Edits to a minibinder against a Pseudomonas metal-binding protein

The target is a metal-binding protein from Pseudomonas, or possibly one domain of it. Its sequence is: MTAFVQPLNDKEMTRLDGFLLKYGNDEAILTLSELDGFLVALASSPVLLTPNEWLPEVTGGRAPRFKKPAEAEAFSALLMRYMNNVAGELSEACDAFEPLFLEDESEPDPQVVVEEWCFGYLRGVQVARWPALPPVQVRHLEAIALHGLDENIEKIEALQPQEHAASVEAVVIGLRALYRFFDSQRG

The binder is a helical miniprotein of 90 residues. Its starting sequence is: GRRPGMTRRELREELRGRPDDDDPDEQAARWLRLESALFLFDIKAQGPEQSKRAQKLFIEEVMGRDPDEDVAIKRAAYDRVLDEIFAELR

Folding the sequences together gives this model.
């Protein structure tokens, strides 16, 4: 595996996550979890966007004010490696793909936090201008949108733990099904 | 970075106060710099040895330009060199 598709190690992931926040704005992608969801939607899209077409969404429509040229290069390399790894994992074995959810460690049992991932995914759907979907695929997208839209906060808060776990499983099932749907249309 | 317990909405509200008053030409120059870094990564990813000529061309004709040059002239050079590199890599 070449260095250009090698997965980021923990230090590199922490560094990319730090860049997103440090140089972000209120319209940028601000966490690695949000970025993961965004890139999964882009990689699933029937039309593949160039970096020039999706990068403005990552940076919130503004070019970052990196303090040193080396930071711009490091950000670019980490971002592109991460994107290549996501695309590669989906194409190799989408049924084994694991979305990068966050965990809320404020509870005795860590609770999975999926809202940032789902929010990023929906941004990717919009940026890639996904076509209209058949009803089955709409239901998969709705499973992701349940968590990714602020209008659903009260619904999420009302879920019992078992219902929440089922809704998280539906996100994972949905992302894989949507990828397979578009992939089947290519060939 | 991120403070514990901060919601996505709270984080974005905090970021609304960040300055965003860059002159359009400075924004364009910073965009070009970032895009150039991403594209150089892509060139190398095609095969570092196989893409050496393309890397040299891009570094010399795009990234090595005078920092004070008009950004529209730099963008034009970027576009021309991209077209040349794509023709070579295909």
């Amino acid at each position: 595996m070449t260095a250009f598709v090698q997965p980021l190690n923990d230090k590199e992931m922490t560094r990319l996550d730090g860049f997103l926040l440090k140089y972000g704005n209120d319209e940028a992608i601000l966490t690695l979890s949000e970025l993961d969801g965004f890139l999964v939607a882009l990689a699933s899209s029937p039309v593949l966007l160039t970096p020039n077409e999706w990068l403005p969404e990552v940076t919130g429509g503004r070019a970052p004010r990196f303090k040193k040229p080396a930071e711009a290069e490091a950000f670019s390399a980490l971002l592109m490696r991460y994107m290549n790894n996501v695309a590669g994992e989906l194409s190799e074995a989408c049924d084994a793909f694991e979305p990068l959810f966050l965990e809320d460690e404020s509870e005795p049992d860590p609770q999975v936090v999926v809202e940032e991932w789902c929010f990023g995914y929906l941004r990717g759907v919009q940026v890639a201008r996904w076509p209209a979907l058949p009803p089955v695929q709409v239901r998969h997208l709705e499973a992701i949108a349940l968590h990714g839209l602020d209008e659903n906060i009260e619904k999420i808060e009302a879920l019992q733990p078992q219902e929440h776990a089922a809704s998280v499983e539906a996100v994972v099932i949905g992302l894989r099904a949507l990828y397979r749907f578009f992939d089947s249309q290519r060939g | 970075g991120r403070r514990p317990g901060m919601t996505r909405r709270e984080l974005r509200e905090e970021l609304r106060g960040r300055p965003d008053d860059d002159d359009p030409d400075e924004q364009a120059a910073r965009w070009l710099r970032l895009e150039s870094a991403l594209f150089l990564f892509d060139i190398k990813a095609q095969g570092p040895e196989q893409s050496k000529r393309a890397q040299k061309l891009f570094i010399e004709e795009v990234m090595g330009r005078d920092p004070d040059e008009d950004v529209a002239i730099k963008r034009a050079a970027y576009d021309r060199v991209l077209d040349e590199i794509f023709a070579e890599l295909r």

The site on the target includes a largely hydrophobic helical surface around P51, L55, F75 and M80, a loop bearing R62 and R65, and a stretch from L21 to L30 near the acidic E34. The binder meets it mainly with helix 1, helix 2 and the loop between them. All structures here are computed, so every effect on binding is a prediction rather than a measurement. Each design is made from the running best, initially the starting sequence.

The first design combines R18→Q and R30→W. In the binder's loop, R18 hydrogen-bonds to the target backbone at L21, K22 and G24, while R30 on helix 2 bonds to the backbone of target A63 and lies against R65. Taken together, the edits appear to disfavor predicted binding strongly. The variant cannot be placed reliably on the target, so lost backbone bonds are only a plausible explanation.

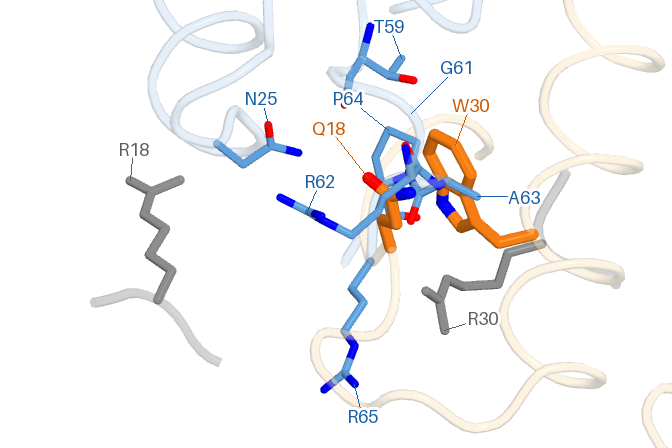
R18→Q and R30→W, overlaid on the earlier pose near target N25 and G61 to R65, with old side chains gray, new ones orange and target residues blue. Only one of the repeated predictions is pictured each time, with dashes for its possible hydrogen bonds; only those that persist from model to model count as bonds in the text.

Next, R18→N replaces the same arginine, and D42→H alters a helix 2 residue that grazes target P51 and M80. The predicted effect on the binder's hold is a loosening. No dependable pose emerges, but asparagine may be too short to reach the backbone that arginine does.

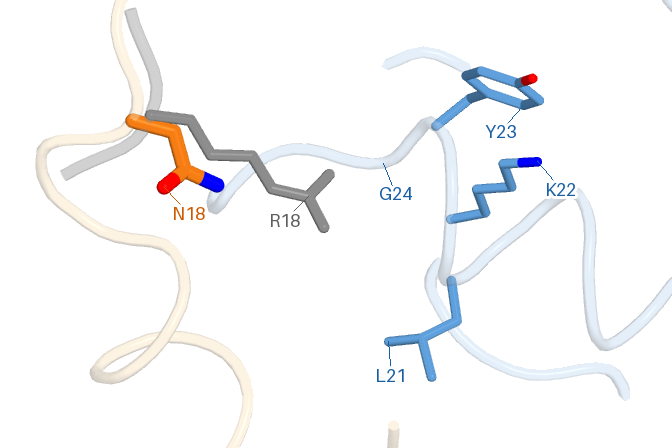
R18→N beside target L21, K22, Y23 and G24.

Another design pairs Q27→I with Y78→T. Q27 on helix 2 rests against target R62 and hydrogen-bonds to the A63 backbone, and Y78 on helix 4 brushes target N52. Compared with the running best, the edits produce much looser modelled binding. The new contacts are uncertain. Isoleucine has no side-chain hydrogen bond to offer, though either edit could be responsible.

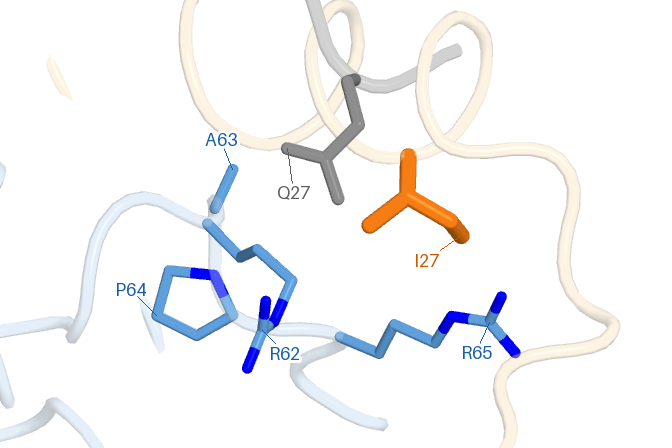
Q27→I, overlaid on the earlier pose, with target R62, A63, P64 and R65.

A37→V enlarges a helix 2 residue at the fringe of target A72 and S76, and P48→I replaces a helix 3 proline lying against target F4. Once this variant is considered, binding is expected to decrease relative to the running best. With no trustworthy pose, contacts cannot explain the drop, although valine generally suits a helix less well than alanine.

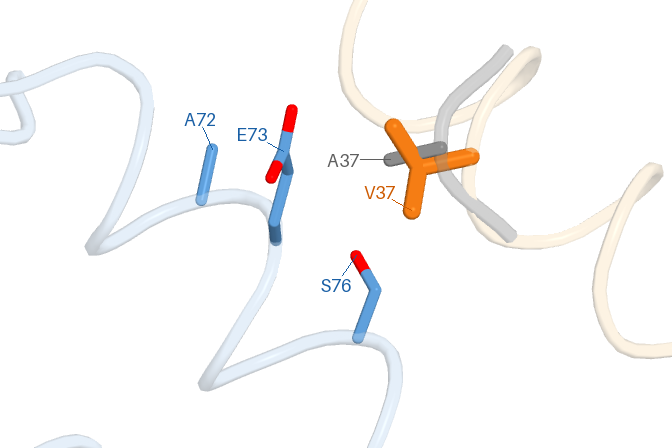
A37→V near target A72, E73 and S76.

W31→Y and F41→V both alter helix 2 aromatics. W31 sits against target L55, P56, R62 and A63, and F41 against target F4, A77, M80 and R81. When it comes to this pair, predicted binding gets worse. The binder's placement is unclear, but smaller side chains may bury less hydrophobic surface.

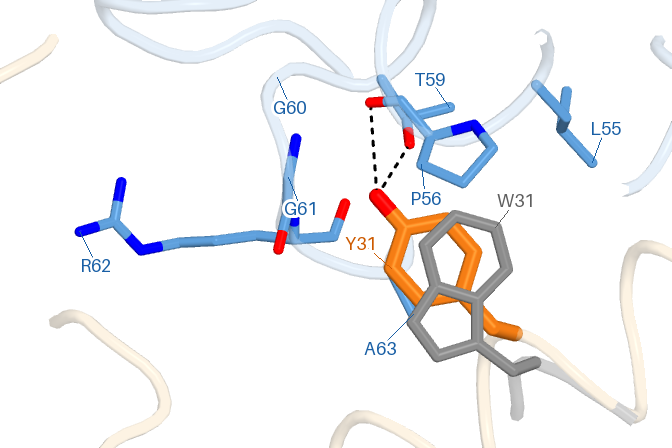
W31→Y among target L55, P56 and T59 to A63.

P19→Y in the loop and L82→H on helix 4 replace binder residues that make no consistent contact with the target. This variant is predicted to bind far more strongly and becomes the running best, carrying both edits forward. Y19 hydrogen-bonds to the target backbone at Y23 and R65 and lies against R62, P64 and R65, while binder R18 gives up its bond to target L21. H82 has no regular partner here. Tyrosine bridging separate target segments is the likely reason, though the edits are not separated.

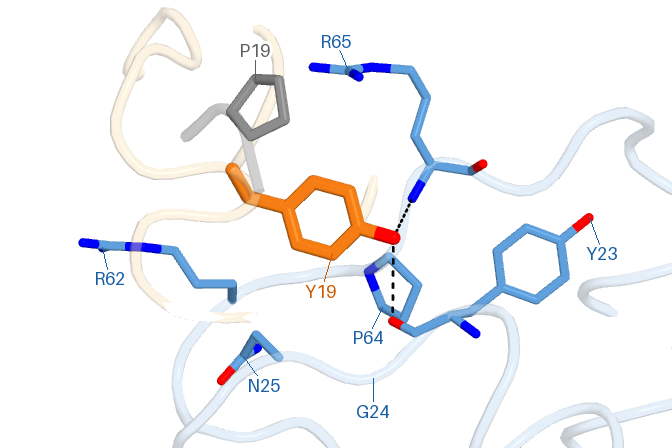
P19→Y, with the old binder overlaid on the new pose, near target Y23, G24, N25, R62, P64 and R65.

The next design joins R18→H to D42→H. Binder R18 now bonds to the backbone of target K22 and G24 and touches N25, while D42 still skims target P51 and M80. Together, these edits appear to disfavor modelled binding heavily. H42 gains packing against target M80, but H18 holds no lasting contact, and its neighbor Y19 loses its bonds to target Y23 and R65. This suggests that arginine helps seat the whole loop.

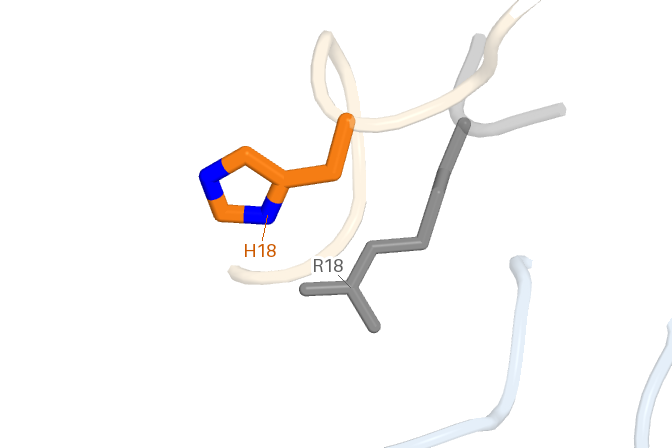
R18→H, with the old binder overlaid on the new pose.

Y19→D removes the tyrosine spanning target Y23 and R65, and K44→A trims a helix 2 lysine resting on target F4. The expected effect is a looser hold on the target. A44 still touches F4. D19 contacts target R65 and bonds to R62 through its own backbone, but lacks the tyrosine's bridge and broad packing, which probably accounts for the loss.

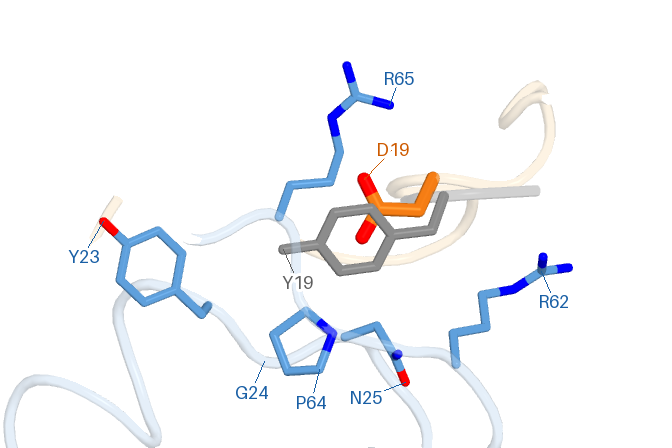
Y19→D near target Y23, G24, N25, R62, P64 and R65.

R8→P comes with R30→N. On helix 1, R8 leans on target F119 and forms a salt bridge with D150, while binder R30 bonds to target A63 beside the like-charged R65. Compared with the running best, the pair produces roughly equivalent predicted binding and is not kept. P8 touches target E116, and N30 fits against target A63, P64 and R65. New packing and reduced repulsion may offset the lost polar bonds.

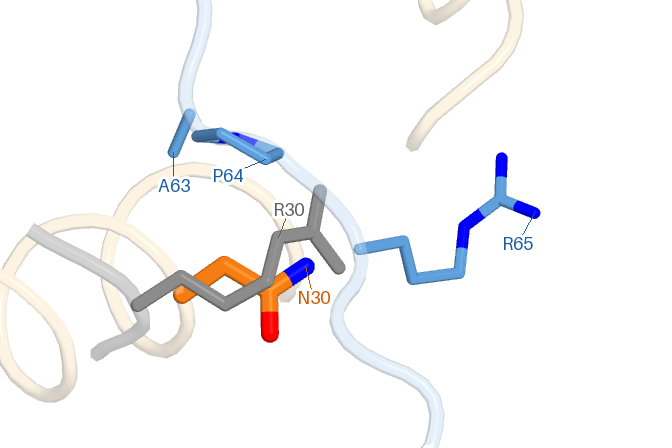
R30→N beside target A63, P64 and R65.

In the binder's loop, R16→M replaces a residue lying against target D26, and D21→R reverses the charge of one that currently has no stable partner. With this variant, binding is expected to fall far below the running best. No clear pose supplies a reason. Removing a positive charge near target D26 and adding one toward target R65 could both be unfavorable.

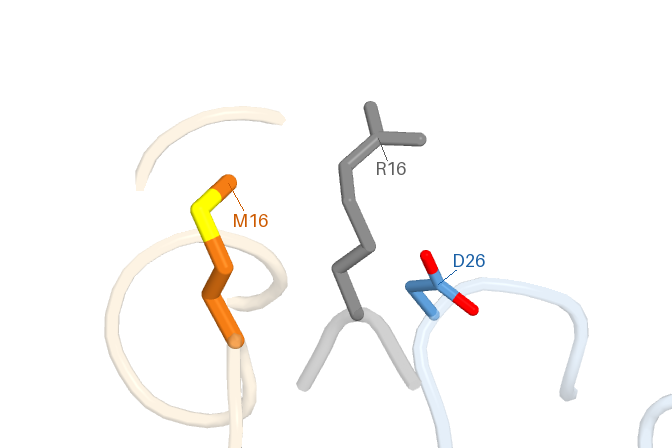
R16→M beside target D26.

R8→K and R30→K preserve the charges of the binder arginines that meet target F119 and D150, and target A63 and R65, respectively. With these edits, computed binding gets worse. K8 keeps the D150 salt bridge but leaves F119, and K30 loses the A63 hydrogen bond while staying near R65. Lysine seems to retain the repulsion while giving up useful contacts.

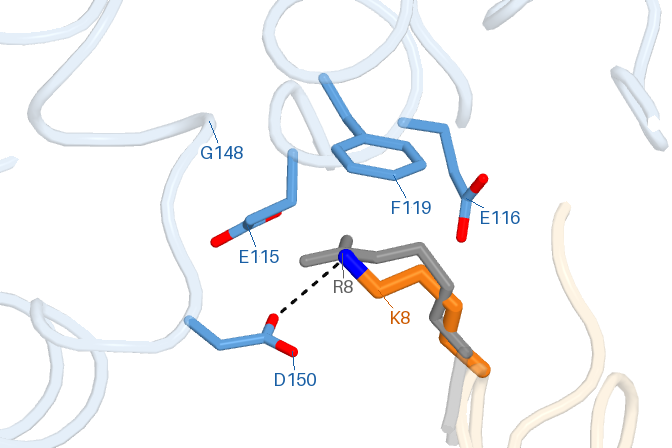
R8→K near target E115, E116, F119, G148 and D150.

R8→L again replaces the arginine at target F119 and D150, and G47→P changes a binder loop residue with no persistent contact. The variant probably binds more strongly, by prediction, and both edits enter the running best. L8 settles against target L30 and E116, while P47 only grazes target M1. Nonpolar packing may serve better than the salt bridge, or proline may stiffen the turn after helix 2.

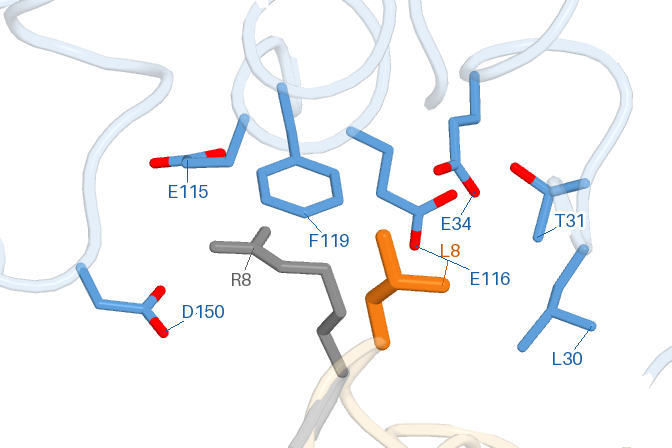
R8→L near target L30, E34, E116, F119 and D150.

Y19→L and D20→W alter adjacent loop residues, the tyrosine bonded to target Y23 and R65 and an aspartate paired with target R62. Taken as a pair, they appear to disfavor predicted binding sharply. The complex is too uncertain to read, but leucine cannot supply the hydroxyl, nor tryptophan the negative charge.

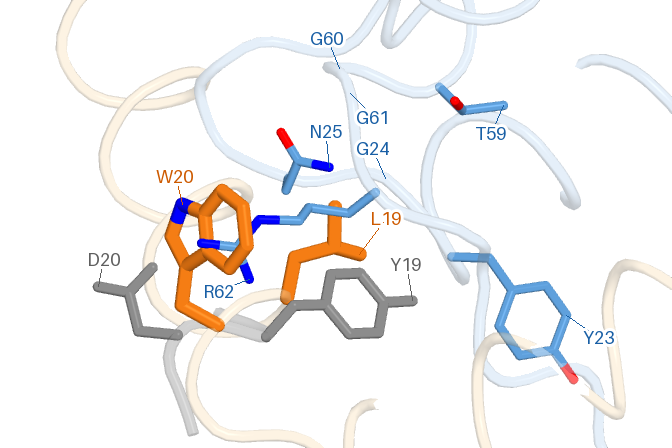
Y19→L and D20→W, overlaid on the earlier pose, with target Y23 to N25 and T59 to R62.

D22→E lengthens a loop residue salt-bridged to target R65, and A37→K replaces the helix 2 alanine, now against target E73. The modelled hold on the target becomes looser. K37 touches target A72 and gains a salt bridge to E73, but E22 scarcely meets R65, and binder R33 loses contact with target P69 and A72. The new ion pair apparently does not repay those losses.

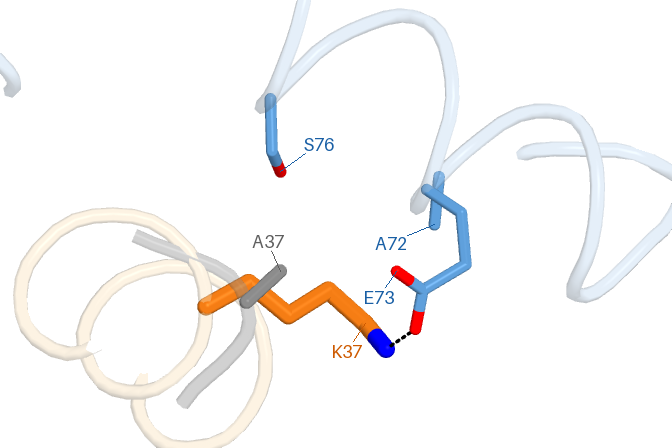
A37→K near target A72, E73 and S76.

F41→E and D42→Y shift the order of aromatic and acid on helix 2. F41 covers target A77, M80 and R81, whereas D42 hardly reaches M80. Compared with the running best, the edits produce tighter predicted binding, and both are kept. E41 lies along target S76, A77 and M80, and Y42 against target P51 and M80. Binder L38 also gains target W54 and L79, and binder F39 gains target P51. Moving the ring may let the helix sit more snugly.

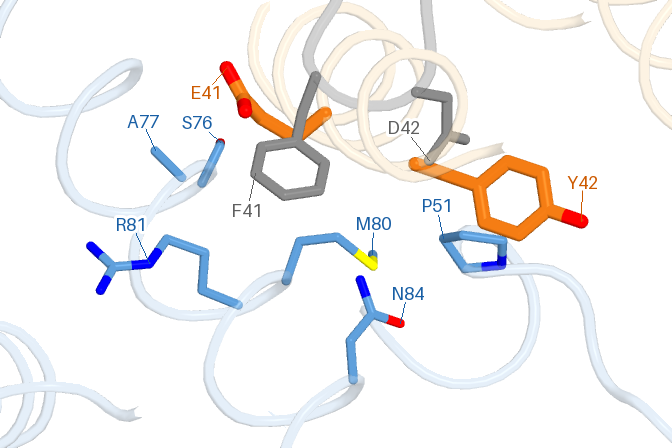
F41→E and D42→Y with target P51, S76, A77, M80, R81 and N84.

R18→A removes the side chain bonded to target K22 and G24, and L38→E changes the helix 2 leucine nestled among target P51, W54, L55, S76, L79 and M80. Once these edits are made, binding is expected to decrease greatly. No convincing pose is found. Losing the loop's anchor and burying a charge among hydrophobic residues are both plausible causes.

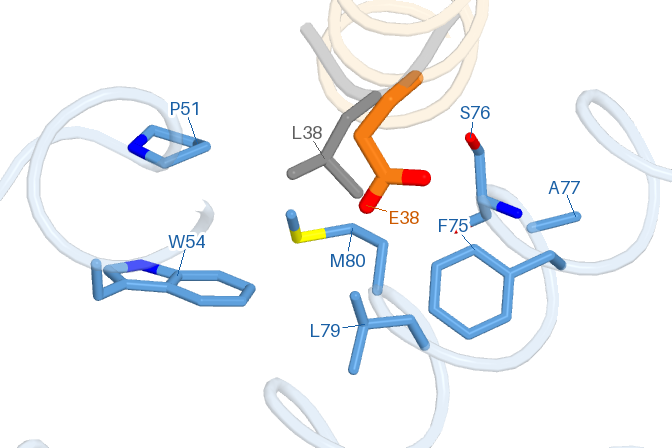
L38→E, overlaid on the earlier pose, among target P51, W54, F75, S76, A77, L79 and M80.

The overall best carries R8→L, P19→Y, F41→E, D42→Y, G47→P and L82→H. It is predicted to bind far better than the start, with a confidently modelled interface. Its sequence is: GRRPGMTLRELREELRGRYDDDDPDEQAARWLRLESALFLEYIKAQPPEQSKRAQKLFIEEVMGRDPDEDVAIKRAAYDRVHDEIFAELR

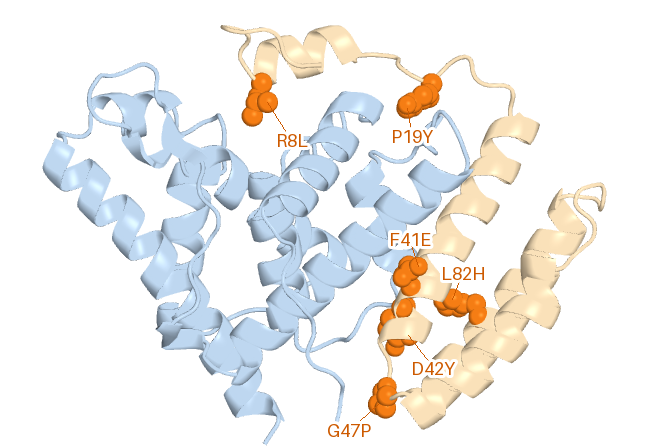
The final complex, with the target pale blue, the binder pale orange and side chains that differ from the start as orange spheres.

The predictions favor a binder loop that grips the target's backbone through R18 and Y19, with D20 and D22 pairing with target R62 and R65. On helix 2, they favor hydrogen-bonding side chains at 27 and 30 facing target A63, and hydrophobic or aromatic ones at 31, 34, 38 and 42 covering the surface around target P51, L55 and M80. On helix 1, leucine suits position 8, and R12 pairs with target E34. On helix 4, Y78 and H82 hydrogen-bond to target N52 in the final model.

Because the edits come in pairs, individual preferences remain inferences. The predictions argue most consistently against replacing binder R18 or Y19. They also caution against shrinking W31, placing a charge at 38, making the acidic part of the loop more positive, and assuming that a side chain of the same charge will keep the same contacts.